# Tuning a helical minibinder against an aldehyde ferredoxin oxidoreductase domain protein

A phenylalanine on one of the target's helices sits in the middle of this site, with isoleucines beside it and charged side chains around the rim. The target is an aldehyde ferredoxin oxidoreductase C-terminal domain-containing protein from the TACK group of archaea, and the design is an 84-residue minibinder. All structures and binding effects here are model predictions, not experimental findings.

Target sequence: MKRAAEIFAEKKGTDEFLKYACHIKGVEMTGYDIRALKTAALGYMVSFRGADHNRHGAYGPDIAGKVDRLKAEKGRGKIVKDIEDFYVIIDSIMVCKFSRRIYQGEGGFVDMANLYKYVTGFDMTPEELRLCGERINTVARVFNVREGLSRKDDYPFWKVMNFPIPEDGPSKGAVLTKEECDLLLDDYYEVRGWDKNGVPLPETLKRLGMEEFIPIVEPKLSKGK

Starting binder: SMEERERRMNDAVLQVFKEFLEEYPEEAGDVGRGAFRRMLPDLDFAERMLNVLEEHARRVGDEELLRSVREMREELERERRRRS

Structure prediction before any mutation:
């Protein structure tokens, strides 16, 4: 128990795991251990902020028992995508409301004018707002791909993939295998319209009105999609 | 006006949240807390989100979610006092 909490004391934004491990006596860290929460694991893997945990809020399906939390399966990618697209709209609006000067950043797409363009469209139907969220997350991925990110960077830490949960309980023996990661990533990339290496496809960029980014992604595309 | 445009934007976000709750009711607690934390720079907006979440929780009879809403309201009230 204490050694597991120490092992999870990664400095990469795992503070919430440590907090819950300290407060959940007799219950394994299974509620917050991504080896046992496959939907949350996917959200963690594809976070564009690196290892920032829990920004995606994908624990609900795993905890509520709507999906088998110990099993990677198709369908979890859509849940993660929809949560991410919703959250990014909130983040964008808060930035717009409370700091007009923020995100005049290098590379252009997070400055106030560009952010405002993506979130202030004309009709604010839920579908249009979700499209804006998808656009913003796709721009973030294009930027990361330009900087050299790919599928290899979406896999979790080596320990998560190689050391089963040792403590007794319903999650004993759970591990996030490479096969499970591949299933989850393939599902998510398909839902996002990215190739198998996590690069946004030209047809996805066209659908989102982002044709100017096609030259950026083309050199990165895999031959198998 | 800018104020009216901002109000329409806030309304649209809350409508997306309502529709999200209908599609993914099991996500309500976790996503609601995530949304609440993101909205904290605008306490009135955060409160409106909590009202949407509470109405949902009462409608479906989710007592755990109602407890979570009460906790978030206490946090909201602490923030109002700190900023006042």
């Amino acid at each position: 128990m204490k050694r597991a909490a120490e092992i999870f004391a990664e400095k990469k934004g795992t503070d919430e795991f440590l907090k819950y491990a300290c407060h959940i006596k007799g219950v394994e860290m299974t509620g917050y251990d991504i080896r046992a929460l496959k939907t949350a694991a996917l959200g963690y893997m594809v976070s564009f902020r690196g290892a920032d945990h829990n920004r995606h809020g994908a624990y609900g399906p795993d905890i509520a028992g709507k999906v088998d939390r110990l099993k990677a399966e198709k369908g979890r990618g859509k849940i993660v995508k929809d949560i991410e697209d919703f959250y990014v709209i909130i983040d964008s609006i808060m930035v717009c409301k409370f700091s007009r000067r923020i995100y005049q950043g290098e590379g252009g797409f997070v400055d106030m004018a560009n952010l405002y363009k993506y979130v202030t469209g004309f009709d604010m139907t839920p579908e249009e707002l979700r499209l804006c969220g998808e656009r913003i997350n796709t721009v973030a991925r294009v930027f990361n791909v330009r900087e050299g990110l790919s599928r290899k960077d979406d896999y979790p830490f080596w320990k998560v993939m190689n050391f089963p949960i040792p403590e007794d309980g319903p999650s004993k023996g759970a591990v996030l295998t490479k096969e499970e990661c591949d299933l989850l990533l393939d599902d998510y990339y398909e839902v996002r319209g990215w190739d198998k290496n996590g690069v946004p496809l030209p047809e996805t960029l066209k659908r989102l009105g982002m044709e100017e980014f096609i030259p950026i992604v083309e050199p990165k595309l895999s031959k198998g999609k | 006006s800018m104020e009216e445009r901002e109000r329409r934007m806030n309304d649209a976000v809350l409508q997306v949240f309502k529709e999200f709750l209908e599609e993914y009711p099991e996500e309500a607690g976790d996503v609601g807390r995530g949304a609440f934390r993101r909205m904290l720079p605008d306490l009135d907006f955060a409160e409106r989100m909590l009202n949407v979440l509470e109405e949902h929780a009462r409608r479906v009879g989710d007592e755990e979610l109602l407890r979570s809403v009460r906790e978030m309201r206490e946090e909201l009230e602490r923030e109002r006092r700190r900023r006042s």

That phenylalanine is target F86, and the binder's first two helices surround it with V16, F17, V31 and A35. Each round changes the binder and is compared with the current lead, meaning the best design so far.

## Round 1: R38→Y/M39→F

In helix 2, R38 lies against target Y87 and forms a salt bridge with D91, while binder M39 touches target I90. The pair is predicted to bind worse and is dropped. Y38 meets target I90 and M94 and hydrogen-bonds to D91, and binder F39 reaches target I90, I93 and K97. The binder also shifts, perhaps to accommodate the rings.

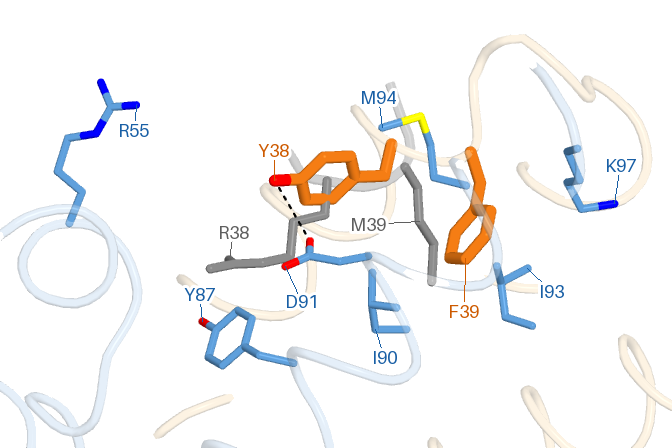
R38→Y/M39→F, with old side chains in gray, new ones in orange, and target residues including Y87, I90, D91 and M94 in blue. Dashes in these pictures mark polar contacts in a single prediction; the discussion ignores those that don't recur across predictions.

## Round 2: E19→L/V31→N

E19 in helix 1 touches target P126 and pairs with R130, while V31 in helix 2 nestles among target I83, F86 and Y87. These changes are predicted to weaken binding greatly, and no reliable complex emerges. Burying a polar amide among hydrophobic groups is a plausible cause, though neither change is tested alone.

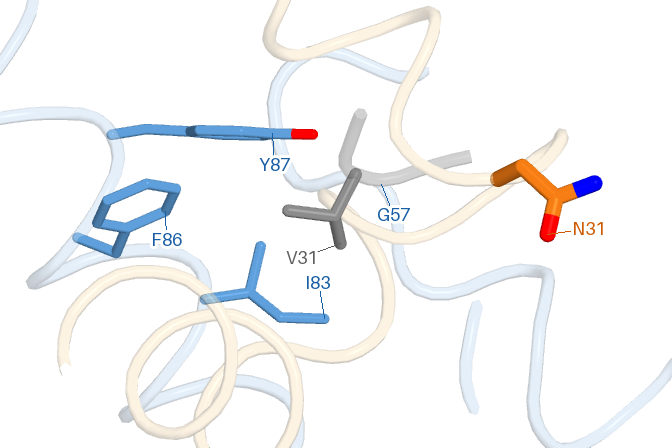
V31→N, overlaid on the earlier pose near target I83, F86 and Y87.

## Round 3: Y24→F

Y24, in the loop after helix 1, hydrogen-bonds to target K78 and D82 and leans on I79 and D82. The variant is a far poorer predicted binder. Its ring still touches target I79 and D82 and adds I83, so the missing hydroxyl and its hydrogen bonds probably explain the loss.

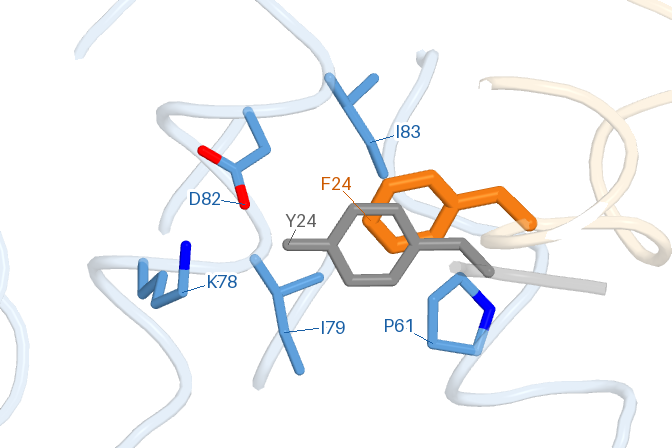
Y24→F beside target K78, I79, D82 and I83.

## Round 4: R38→Q/M39→H

These changes replace the arginine that meets target Y87 and D91 and the methionine on target I90. Predicted binding is much worse, and the binder cannot be placed with confidence. Losing the salt bridge and putting a polar ring beside an isoleucine could both contribute.

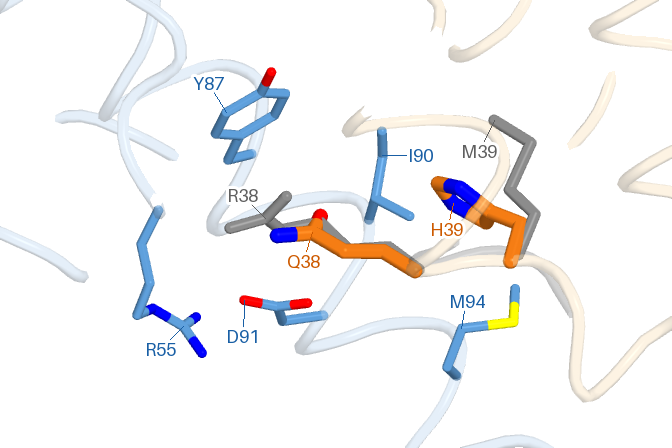
R38→Q/M39→H, superimposed on the earlier pose by target Y87, I90 and D91.

## Round 5: N10→F/E19→F

On helix 1, N10 hydrogen-bonds to target K97, and E19 contacts target P126 and R130. The variant is predicted to bind about as well as the current lead, which stays in place. F10 settles against target I93 and M94, while F19 only grazes target E127. New hydrophobic contact may offset the lost polar interactions, or neither may matter much.

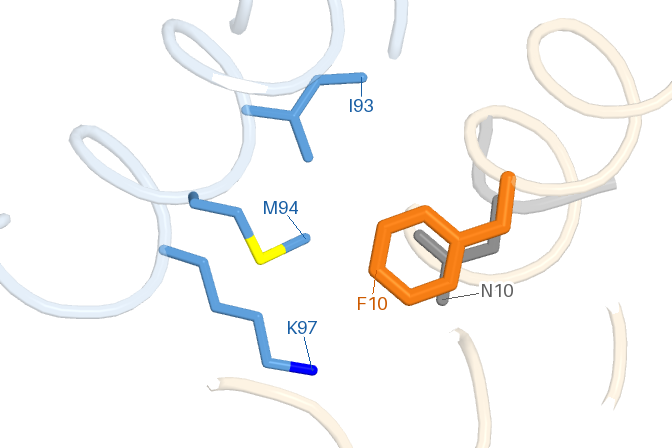
N10→F near target I93, M94 and K97.

## Round 6: A12→G/R38→I

A12 in helix 1 brushes target M124 and L129, and R38 engages target Y87 and D91. Together the changes make a poorer predicted binder. G12 just reaches target L129, while I38 contacts target Y87, I90, D91 and M94 without offering a charge. The lost salt bridge may be responsible, as may glycine's tendency to loosen helices.

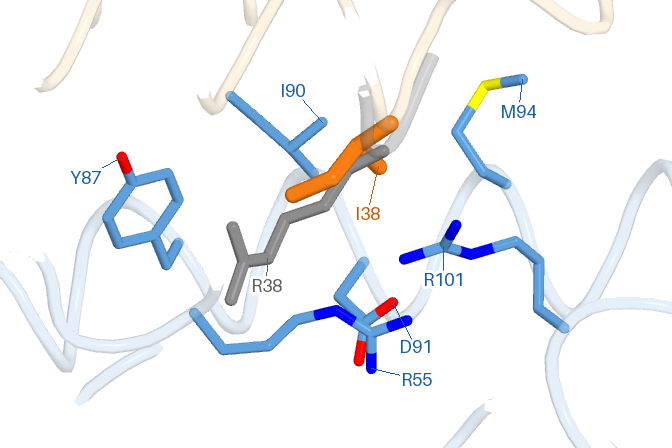
R38→I among target Y87, I90, D91 and M94.

## Round 7: F20→R

F20, late in helix 1, rests against target D82 and I83. Arginine here is predicted to weaken binding sharply, leaving no dependable model of the complex. Although it could in principle pair with target D82, this spot probably tolerates charge poorly, with target F86 and the positive R130 close by.

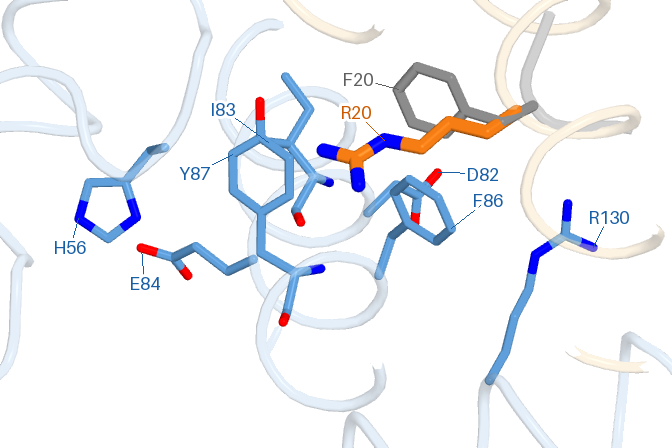
F20→R, laid over the earlier pose with target D82, I83, F86 and R130.

## Round 8: F20→L

The same ring on target D82 and I83 now becomes a smaller, branched side chain. This design is predicted to bind better and becomes the current lead. L20 contacts target F86 and R130. Binder D30 gains a backbone hydrogen bond with target Y87, while binder V31 loses touch with that tyrosine. Leucine may fit more easily while keeping the position nonpolar.

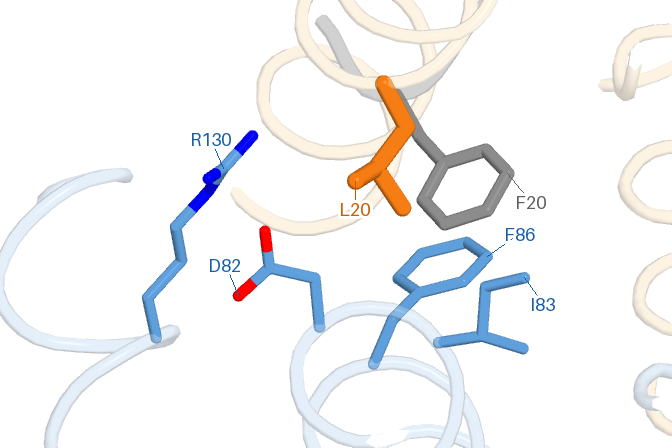
F20→L amid target D82, I83, F86 and R130.

## Round 9: F45→L

F45 in helix 3 lies on target M94. With leucine there, the design is predicted to bind far worse, and its placement becomes uncertain. Aromatic rings pair well with methionine, and leucine may lack the reach or flat face to substitute.

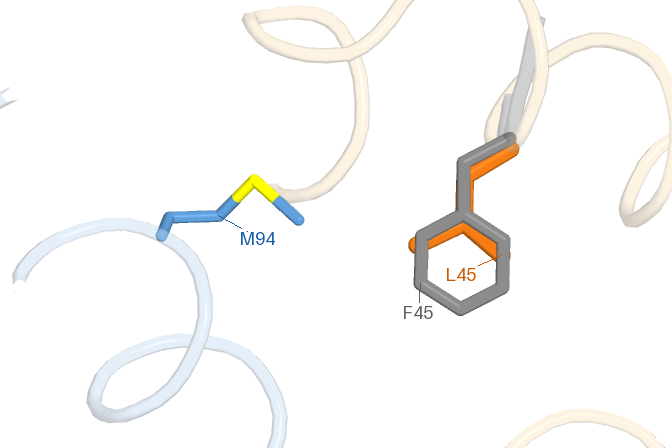
F45→L, overlaid on the earlier pose beside target M94.

## Round 10: L20→E/F45→W

L20 touches target F86 and R130, and F45 covers target M94. The result is a much poorer predicted binder, with no trustworthy contacts to inspect. Glutamate may be costly to bury, and tryptophan may be too bulky, but their effects cannot be separated.

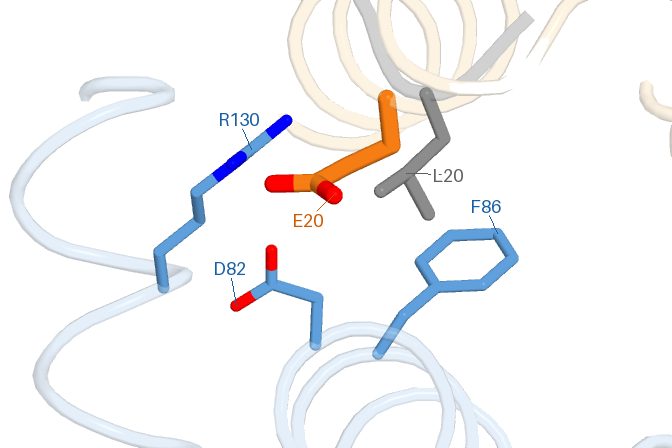
L20→E, superimposed on the earlier pose near target D82, F86 and R130.

## Round 11: F17→K

F17 in helix 1 meets the ring of target F86. Predicted binding falls steeply with lysine, and no convincing bound arrangement appears. The change likely trades an aromatic contact for a charge stranded in the hydrophobic center.

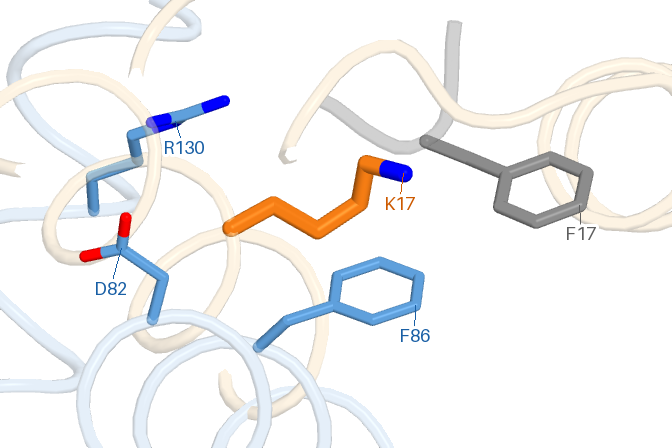
F17→K, placed on the earlier pose with target D82, F86 and R130.

## Round 12: P41→Y

P41, in the loop between helices 2 and 3, touches target M94 and F98. Tyrosine is predicted to weaken binding substantially. Y41 retains only target M94, while binder F45 leaves that methionine and binder E6 stops resting against target K97. Proline's rigid backbone may help hold the neighboring residues in position.

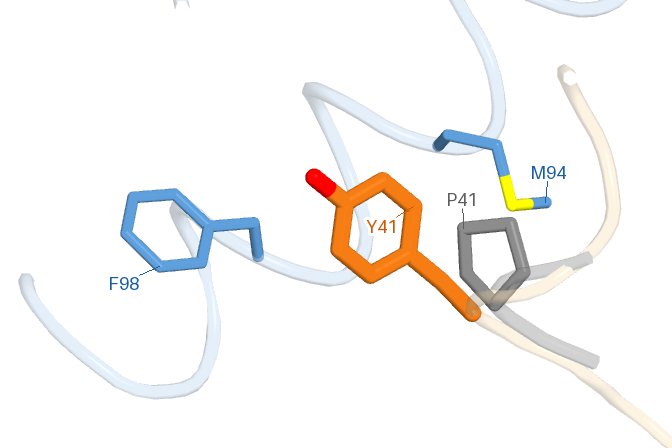
P41→Y next to target M94 and F98.

## Round 13: R37→Q

R37 in helix 2 has no consistent partner on the target. Predicted binding is essentially unchanged, and the change is not kept. Q37 finds no partner either, which suggests this position contributes little to the interface.

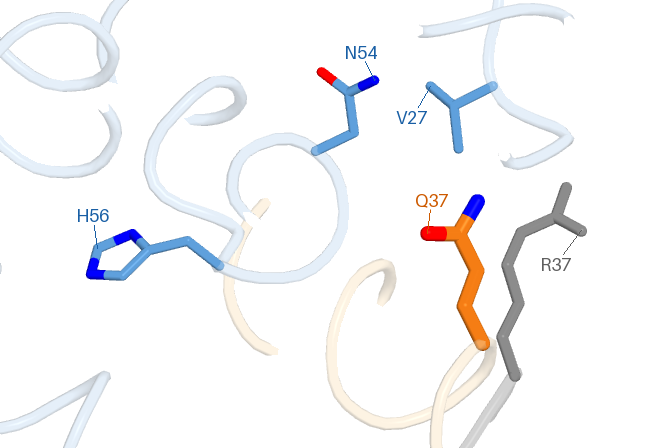
R37→Q with target V27, N54 and H56.

## Round 14: E19→D/V31→I

In the current lead, E19 forms a salt bridge with target R130, and V31 touches target I83 and F86. The pair is predicted to strengthen binding, so both changes join L20 in the current lead.

D19 scarcely reaches target R130, while I31 contacts target I83 and makes a backbone hydrogen bond with Y87. Binder R8 gains a salt bridge to target D123, though binder M9 and V16 lose target M124 and L129, respectively. The helices may seat better overall, but neither change can take the credit alone.

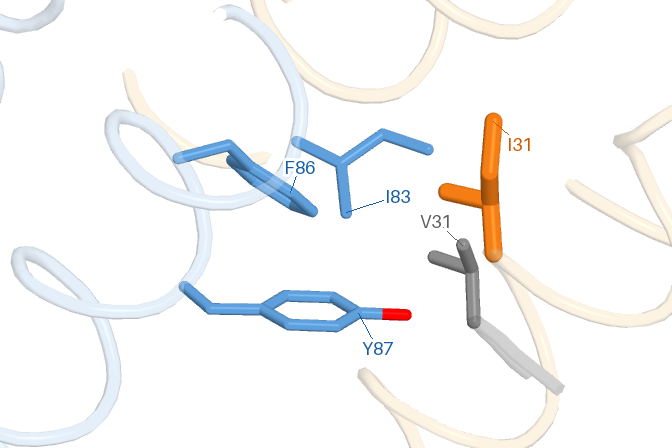
V31→I beside target I83, F86 and Y87.

## Round 15: L20→F/H56→F

L20 now lies against target D82 and F86, while binder H56 in helix 3 makes no lasting target contact. This variant is predicted to bind much worse. F20 keeps those partners and adds target I83, F56 stays unengaged, and binder E27 loses target I79. The direction agrees with round 8, but the contacts do not explain the size of the drop, and position 56 could affect the binder's own fold.

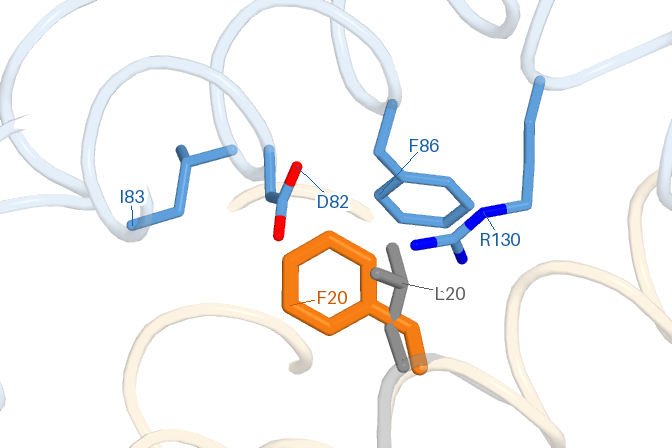
L20→F near target D82, I83, F86 and R130, with the old binder laid onto the new pose.

## Round 16: V16→W/F17→W

Both helix 1 residues touch target F86, and V16 also meets target P126 and R130. The double tryptophan is a far poorer predicted binder. W16 spreads across target D85, F86, I89, L129 and R130, and W17 stays on target F86. The binder moves, breaking the salt bridges from its R8 and E23 to target D123 and R130. The added bulk probably pushes it out of register.

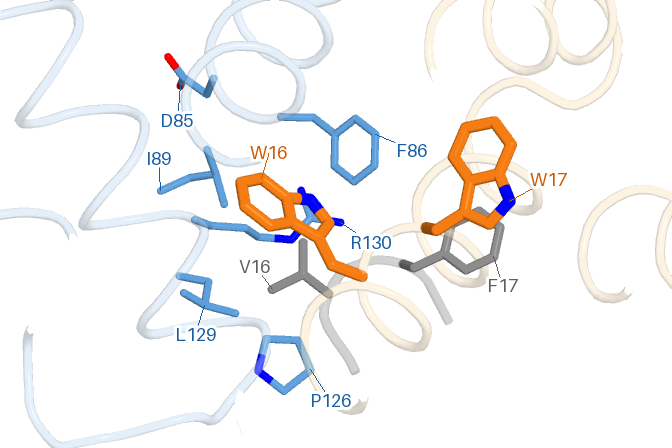
V16→W/F17→W with target D85, F86, I89, P126, L129 and R130.

## Round 17: F45→I

The ring on target M94 is exchanged for a β-branched side chain. The design is predicted to bind worse and is set aside. I45 makes no persistent target contact, and gains elsewhere, such as binder V13 on target L129, apparently do not compensate. As with leucine, shorter reach is a likely reason.

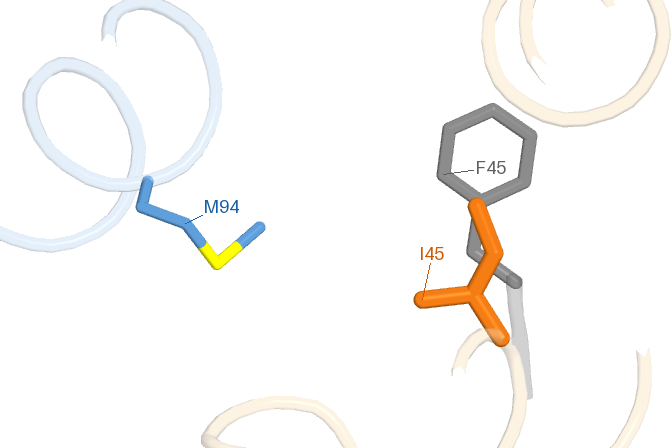
F45→I beside target M94.

## The overall best: E19→D/F20→L/V31→I

The design from round 14 is the best overall. It is predicted to bind far better than the starting binder, and its interface is modelled with confidence.

Final binder: SMEERERRMNDAVLQVFKDLLEEYPEEAGDIGRGAFRRMLPDLDFAERMLNVLEEHARRVGDEELLRSVREMREELERERRRRS

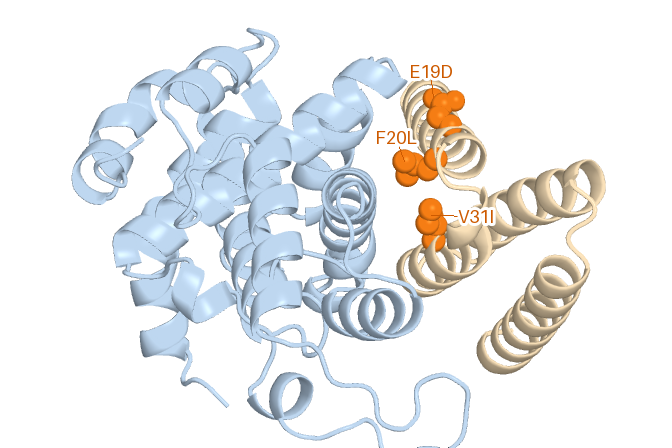
The whole final complex, with the target in pale blue, the binder in pale orange and the changed side chains D19, L20 and I31 as orange spheres.

## What this target wants from a binder

The predictions favor a closely fitted hydrophobic center over target I83 and F86, made of binder V16, F17, L20 and I31. Size matters as well as polarity: leucine beats phenylalanine at 20, and paired tryptophans at 16 and 17 fare badly. Avoid lysine at 17 and arginine at 20. Glutamate at 20 and asparagine at 31 also look unfavorable, although both come with a second change, as does the favored I31.

Around target M94, the predictions favor proline at binder position 41 and phenylalanine at 45, where smaller aliphatic side chains are poor substitutes.

At the rim, they favor tyrosine at binder position 24, with its hydroxyl engaging target K78 and D82. Keeping binder R38 opposite target D91 and binder M39 on target I90 also looks prudent, though that evidence comes from paired changes. The salt bridge from binder position 19 appears dispensable, and position 37 accepts glutamine. Above all, avoid adding bulk simply to touch more of the target, since several variants reach new residues and are still poorer predicted binders.